# Minibinder designs against a Halobacteriales universal stress protein

Target, universal stress protein from Halobacteriales: MRQTSDVDIVVATDGSEAASRGVDHALAIAETWDATVHALTVVPVPDDHATALPSAGREQADRRGQTLVLSVAARALDRDLCAETAVRYGRPHRVIASYADEVGANLIVLGGRENADYQGSMASRVAMATDRNVAPM

Starting binder: MKVRLGNIEFEFDDDGDIVEAVQLDDPLADGEEAKVPYETKKGRSRAIYIRRENGTIVLEFFELR

This is the structural model for those sequences.
Amino acid sequence: MRQTSDVDIVVATDGSEAASRGVDHALAIAETWDATVHALTVVPVPDDHATALPSAGREQADRRGQTLVLSVAARALDRDLCAETAVRYGRPHRVIASYADEVGANLIVLGGRENADYQGSMASRVAMATDRNVAPM
Amino acid sequence: MKVRLGNIEFEFDDDGDIVEAVQLDDPLADGEEAKVPYETKKGRSRAIYIRRENGTIVLEFFELR
């Protein structure tokens, strides 16, 4: 890897149409910047049940998540971009922020449908969760 | 069509797809945010949100209808 100007972009997808638009845009930006694409899907779990999924449900969620992120990675590779994939479990905004910190992302790309409450958007919640005070030592 | 959002200038084609994104010299300060609505030439209403937090930029693309 070259040491300078490396750009890492996290794109989070849940397979929805809105997330698909975010993926399209993330790939276009990555192509412009010659960035590495980190495709992430989050399987949402409640805080009080973080590891309680039955084995069959977990296997299906893993398969669905892998299908989603591998599709994004394939599109990145078709554009001669480096790509990484991850399937994670948890609250989406916290997982997205933590994963972005893990990979050293310069940019996080999301897609959504606007509700009435701007302050409740996924981007706002992710931004609040990216406080560097939680970085590991 | 060119849209400036914080320190990034996006160029969109007629279908609303990004064809270029240019990072301008003036970086966003941490905690700065902006949201810009726009319409594609085909009449779709969209918006882009940007915020910088702890050195990371978060972009969200919205379909408004």

All structures here, and all gains, losses and ties in binding, were computed rather than measured.

Design 1. Relative to the starting binder, which served as the template (the best design so far), swapping Lys35 to Asn and Leu59 to Glu made the predicted interaction much weaker. No reliable pose emerged. Lys35 had formed a salt bridge with target Glu114, while Leu59, in the binder's sixth strand, had rested against target Leu107. Losing the charge pair or putting an acid at a hydrophobic contact could each have been costly.

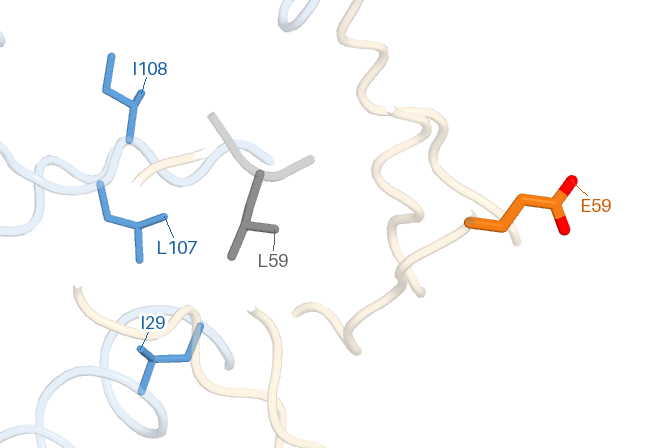
Leu59 to Glu overlaid on the template's pose near target Ile29, Leu107 and Ile108, with the old side chain gray, the new one orange and target residues blue. In every panel, a dashed line is a polar contact in that particular model; some don't hold up in repeat predictions, and the text doesn't count them.

Design 2. Our model suggested that Glu60 to Gln together with Glu63 to Ser hindered recognition of the target. The complex could not be modelled with confidence. Both sixth-strand glutamates had made polar contacts: Glu60 a hydrogen bond to the backbone of target Ala123, and Glu63 a salt bridge with target Arg21. Serine cannot replace that charge pair, although the two swaps were not separated.

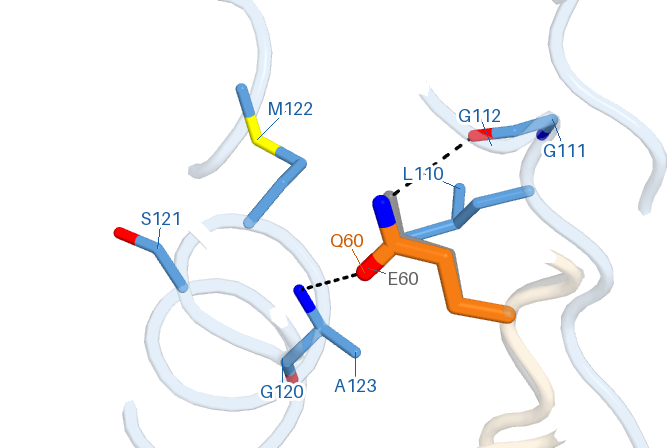
Glu60 to Gln, with target Leu110 to Gly112 and Gly120 to Ala123.

Design 3. The computed verdict on Phe62 to Ser was reduced binding. The ring, near the end of the sixth strand, had lain against target Gly112 and Glu114, and without it the binder's placement became uncertain. Glycine leaves room for a broad side chain to cover the backbone, and serine was probably too small to do so.

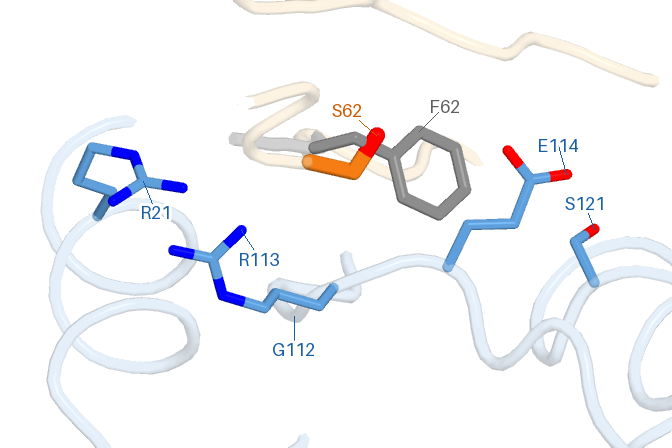
Phe62 to Ser, with target Arg21, Gly112, Arg113, Glu114 and Ser121.

Design 4. Arg44 to Glu and Phe61 to Lys were predicted to strongly disfavor binding. No dependable pose was found. Arg44, in the fifth strand, had sat near the like charge of target Arg21, so an acid there looked reasonable. Phe61, however, had packed between His25 on a target helix and Val109 on a target strand. Replacing that ring with a charge was the likelier, though unproven, cause.

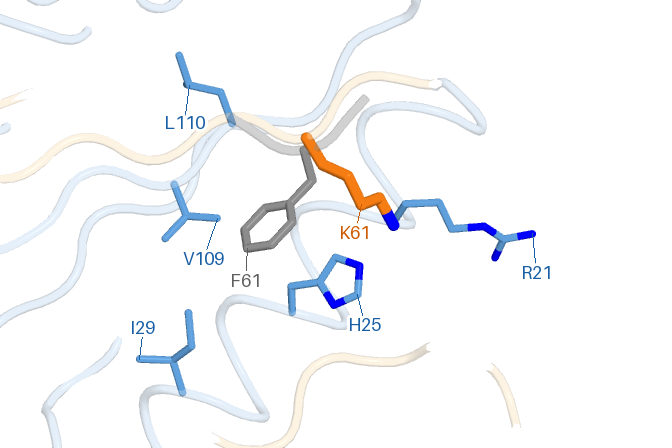
Phe61 to Lys overlaid on the template's pose, with target Arg21, His25, Ile29, Val109 and Leu110.

Design 5. For the binder carrying Glu20 to Asp and Tyr49 to His, the modelled association was disfavored relative to the template. Its pose was unreliable. Glu20, in the third strand, had only grazed target Thr32, whereas Tyr49, in the fifth, had contacted target Tyr118 and Ala123. The smaller, more polar histidine may have covered that patch less well, but the aspartate could also have contributed.

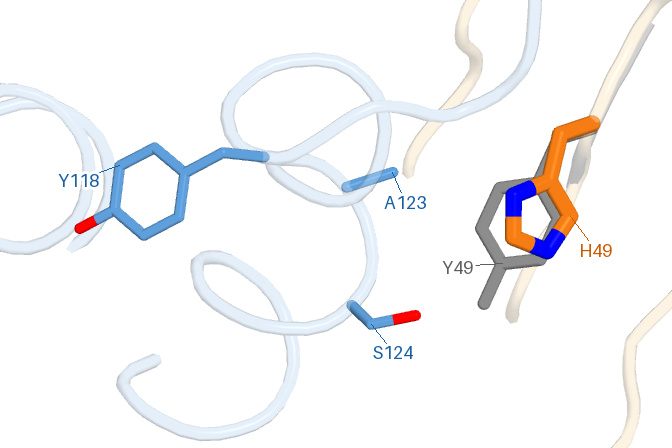
Tyr49 to His, with target Tyr118, Ala123 and Ser124.

Design 6. The Phe10 to Tyr mutant was expected to bind much less avidly than the template. Phe10, in the second strand, had leaned on target Ile29, and the mutant could not be placed convincingly. Only a hydroxyl had been added, which suggested that this hydrophobic spot lacked either room or a hydrogen-bonding partner for it.

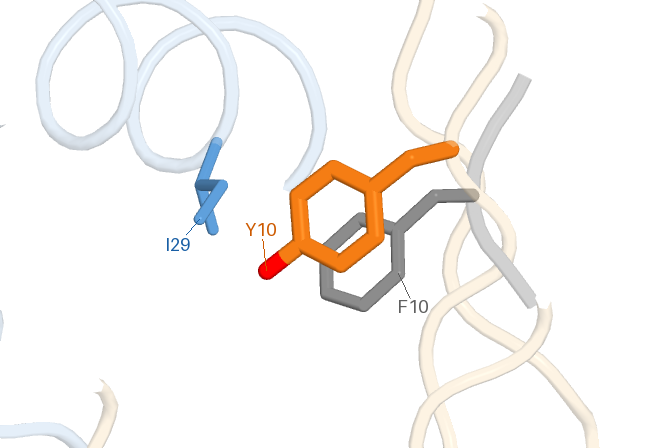
Phe10 to Tyr, with target Ile29.

Design 7. Compared with the template, Val22 to Arg plus Glu33 to Thr made the predicted interaction far weaker. The model settled on no clear pose. Val22, in the third strand, had scarcely reached target Trp33, while Glu33, in the fourth, had touched and hydrogen-bonded to target Tyr118. Threonine may have been too short for that bond, or arginine may have disturbed the binder's sheet.

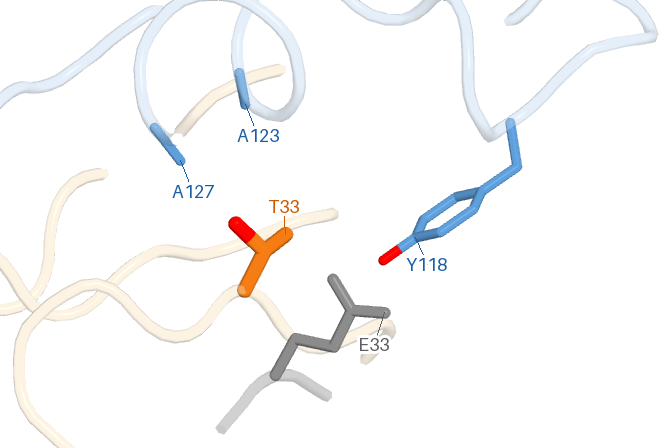
Glu33 to Thr overlaid on the template's pose, with target Tyr118, Ala123 and Ala127.

Design 8. The model suggested that Asn54 to Val with Ile57 to Phe severely hindered recognition. No trustworthy complex resulted. Asn54 had sat in a loop just within reach of target Thr130 and Asp131. Ile57 was more central, pairing its backbone with target Asn106 and Ile108 and its side chain with Leu107. A bulky ring might have crowded this pairing, though the loop swap could share the blame.

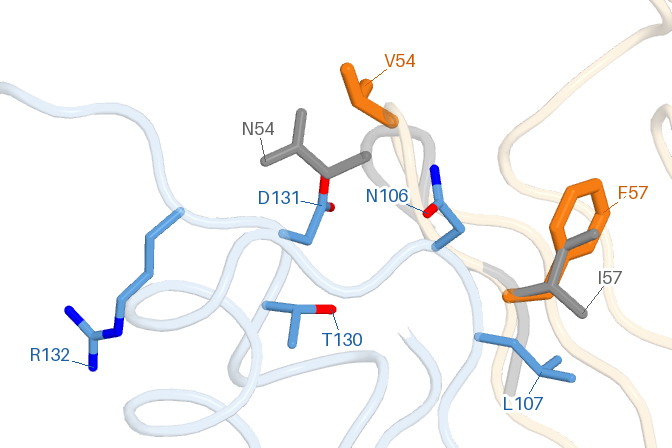
Ile57 to Phe and Asn54 to Val, with target Asn106, Leu107 and Thr130 to Arg132.

Design 9. For Leu59 to Glu alone, the predicted verdict was greatly reduced binding. As in design 1, the pose was unresolved, so this swap was damaging even with Lys35 intact. Leu59 had hydrogen-bonded through its backbone to target Ile108 and Leu110 while contacting Leu107. Burying a carboxylate beside those paired strands would presumably cost it its water without supplying a partner.

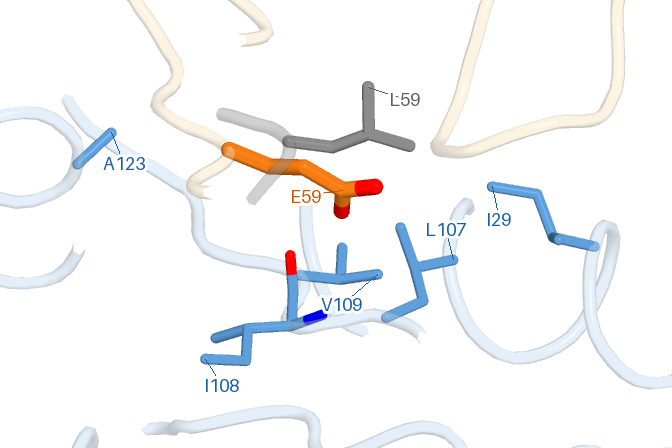
Leu59 to Glu overlaid on the template's pose, with target Ile29, Leu107 to Val109 and Ala123.

Design 10. Val58 to Ile, within the binder's sixth strand, favored binding in the prediction. Valine had contacted target Ile108, Ala123 and Ala127; isoleucine kept these and also reached Val126. Its extra carbon appeared to fill hydrophobic space between the target's strand and helix, while retaining the beta-branching that suits a strand. This design became the template.

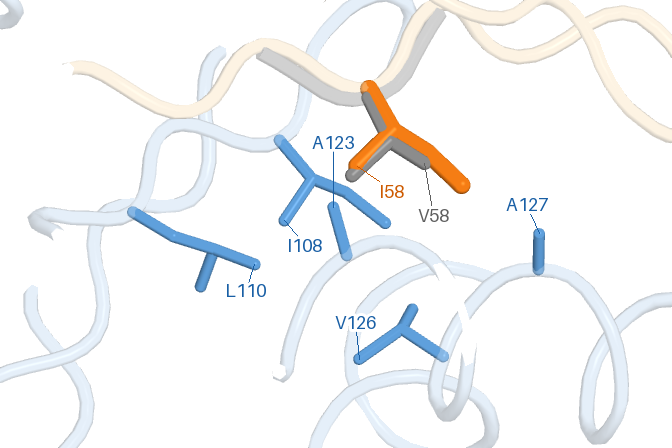
Val58 to Ile, with target Ile108, Leu110, Ala123, Val126 and Ala127.

Design 11. With Ile18 to Leu and Gln23 to Arg, the computed association was favored over the template. Leu18, in a loop, met the same target His25, Ala28 and Ile29 as before, and Arg23, in the third strand, still lay on target Trp33. Elsewhere, binder Phe62 picked up contact with target Glu114, while Phe10 lost target Ile29 and Ala21 stopped packing on Trp33. Arginine can stack well on tryptophan, but the contacts did not clearly explain the gain. Both swaps entered the template.

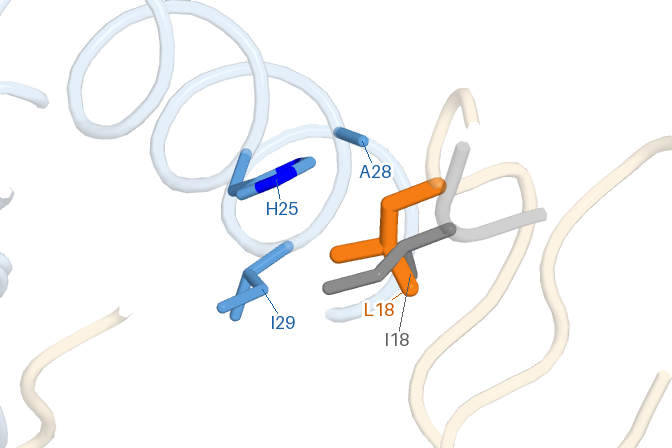
Ile18 to Leu, with target His25, Ala28 and Ile29.

Design 12. The Asn54 to Leu mutant was predicted to bind less avidly than the template. Asparagine had only brushed target Thr130, whereas leucine packed against Thr130 and Val134, so the added contact did not account for the result. Asparagine readily adopts turn conformations, and the loop may have needed that more than extra hydrophobic surface.

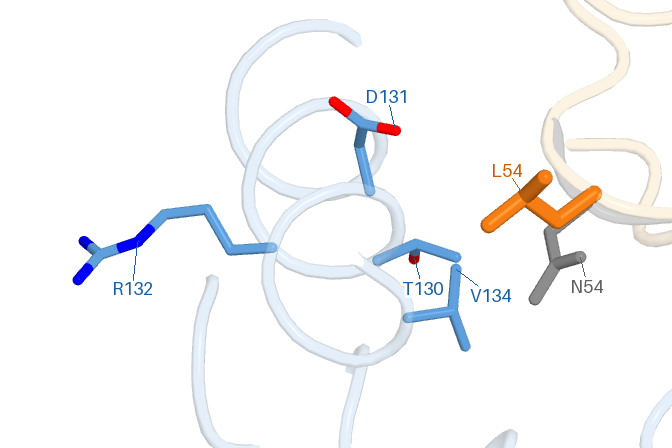
Asn54 to Leu, with target Thr130, Asp131, Arg132 and Val134.

Design 13. Relative to the template, Glu53 to Leu and Gly55 to His left the predicted interaction neither stronger nor weaker. Leu53, in the fifth strand, touched target Ala127 and Thr130 as glutamate had. His55, in the loop, grazed target Ala105 as well as Asn106, and binder Gly16 gained a backbone hydrogen bond to target Arg21. Both positions seemed tolerant, unless their effects cancelled. The template stayed unchanged.

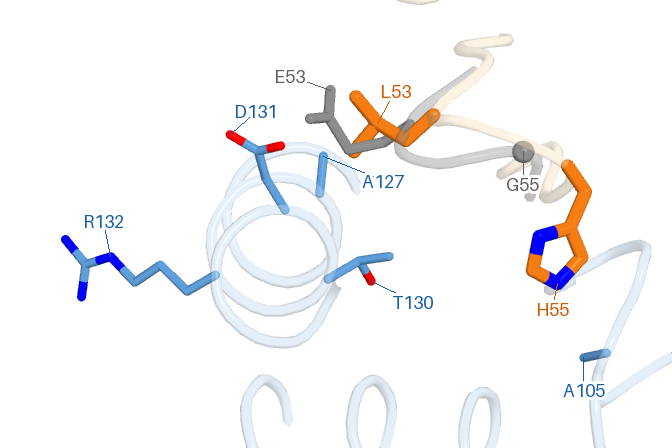
Glu53 to Leu and Gly55 to His, with target Ala105, Ala127 and Thr130 to Arg132.

Design 14. Our model suggested that Glu20 to Arg combined with Thr56 to Lys greatly hindered recognition. Position 20 remained marginal to target Thr32. Thr56, early in the sixth strand, had hydrogen-bonded to the backbone of target Ala105 and contacted Ile108. Lysine instead reached target Ala100, Asp101 and Asn106, forming a salt bridge with Asp101. Farther along, binder Phe61 lost target Ile29, and Glu63 lost its backbone bonds to target Gly112 and Glu114. The new charge pair apparently could not offset a loosened strand.

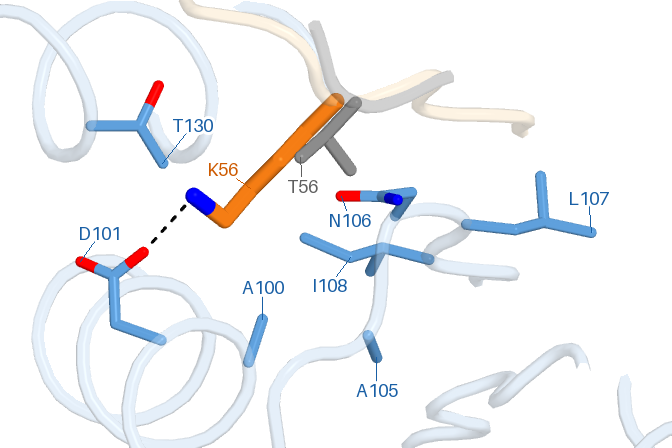
Thr56 to Lys, with target Ala100, Asp101, Ala105 to Ile108 and Thr130.

Design 15. The modelled verdict on Arg46 to Gln and Leu59 to Lys was sharply reduced binding. No credible pose remained. Removing Arg46 from the fifth strand might have eased repulsion with target Arg21, but lysine put a charge where Leu59 had met target Leu107. Taken with the glutamate variants, this suggested that position 59 disliked charge of either sign, although lysine was not tested alone.

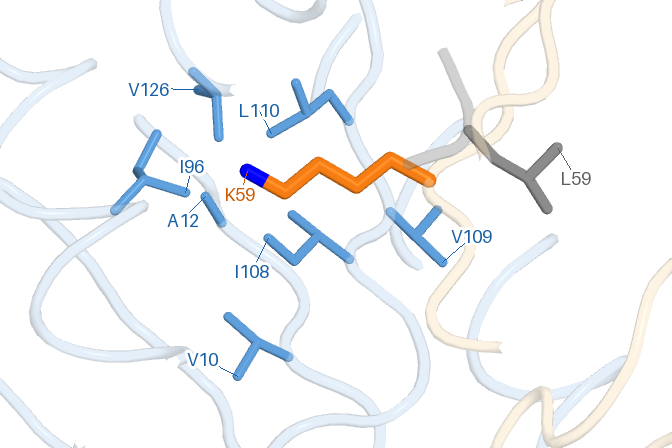
Leu59 to Lys overlaid on the template's pose, with target Val10, Ala12, Ile96, Ile108 to Leu110 and Val126.

Design 16. Glu20 to Ser and Ile57 to Thr together were predicted to favor binding. Ser20 still only skimmed target Thr32, and Thr57 preserved the backbone bonds to target Asn106 and Ile108 and the contact with Leu107. These unchanged contacts left the gain unexplained. Threonine is beta-branched like isoleucine, which may have maintained the strand. Both swaps were carried into the template.

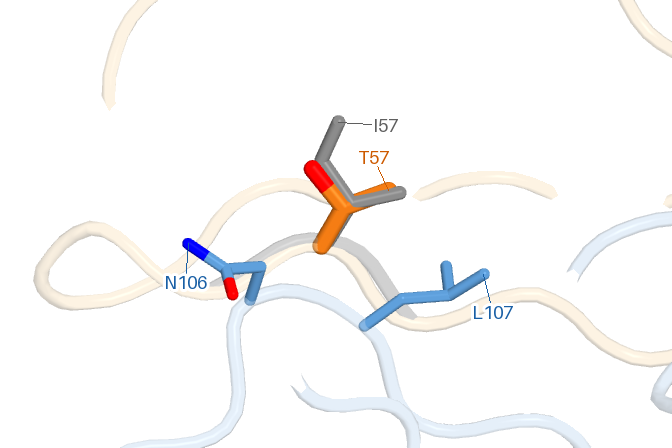
Ile57 to Thr, with target Asn106 and Leu107.

Design 17. For the binder carrying Tyr49 to Arg and Thr57 to Leu, the predicted association was heavily disfavored relative to the template. Arg49 traded tyrosine's contact with target Ala123 for a hydrogen bond to Ser121. Leu57 kept the backbone pairing but no longer touched target Leu107, and binder Glu53 lost target Thr130. Either swap could have been responsible, though leucine, like the earlier phenylalanine, lacks beta-branching.

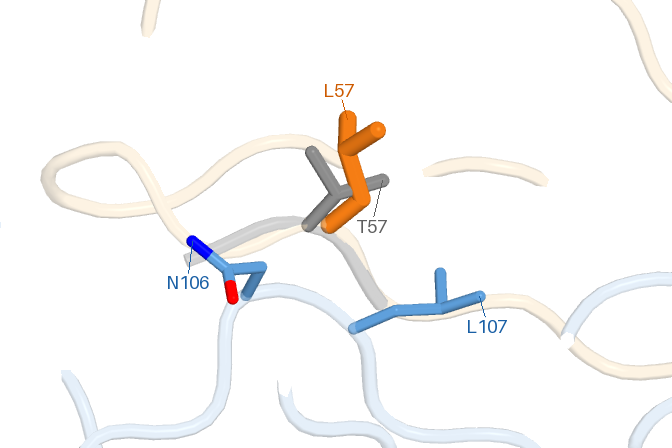
Thr57 to Leu, with target Asn106 and Leu107.

Design 16 was the best overall, with a confidently modelled interface and far better predicted binding than the start. It carried Ile18 to Leu, Glu20 to Ser, Gln23 to Arg, Ile57 to Thr and Val58 to Ile.

Final binder: MKVRLGNIEFEFDDDGDLVSAVRLDDPLADGEEAKVPYETKKGRSRAIYIRRENGTTILEFFELR

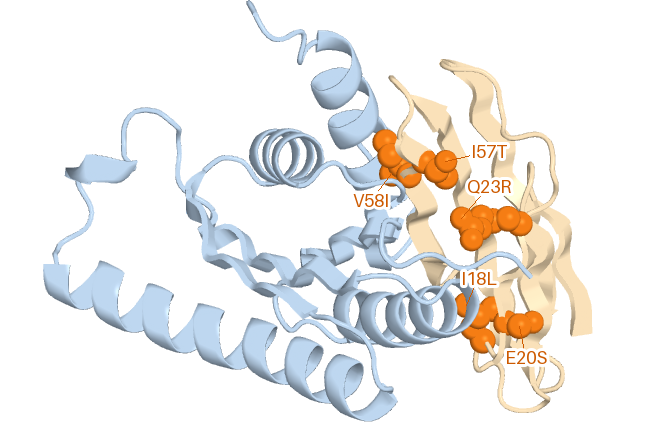
The final complex, with the target pale blue, the binder pale orange and side chains that differ from the start as orange spheres.

The predictions favored a binder whose sixth strand, residues 56 to 63, paired with the target's backbone from Asn106 to Glu114. Along that strand, the preferred residues were threonine at 56 to bond with target Ala105, a beta-branched residue at 57, isoleucine at 58 to reach target Val126, leucine at 59, and aromatic rings at 61 and 62. Glu60 and Glu63 supplied polar links to target Ala123 and Arg21. The evidence was most direct at 58, 59 and 62, where single swaps were tested.

Around the strand, the best design covered the target's His25 to Trp33 helix with Ile8, Leu18, Ala21 and Arg23, set Tyr49 on target Ala123, and paired Lys35 with target Glu114. The predictions argued against charge at 59 and probably 61, serine at 62, tyrosine at 10 and leucine at 54. They also gave no support to trading close packing for a new salt bridge or hydrogen bond.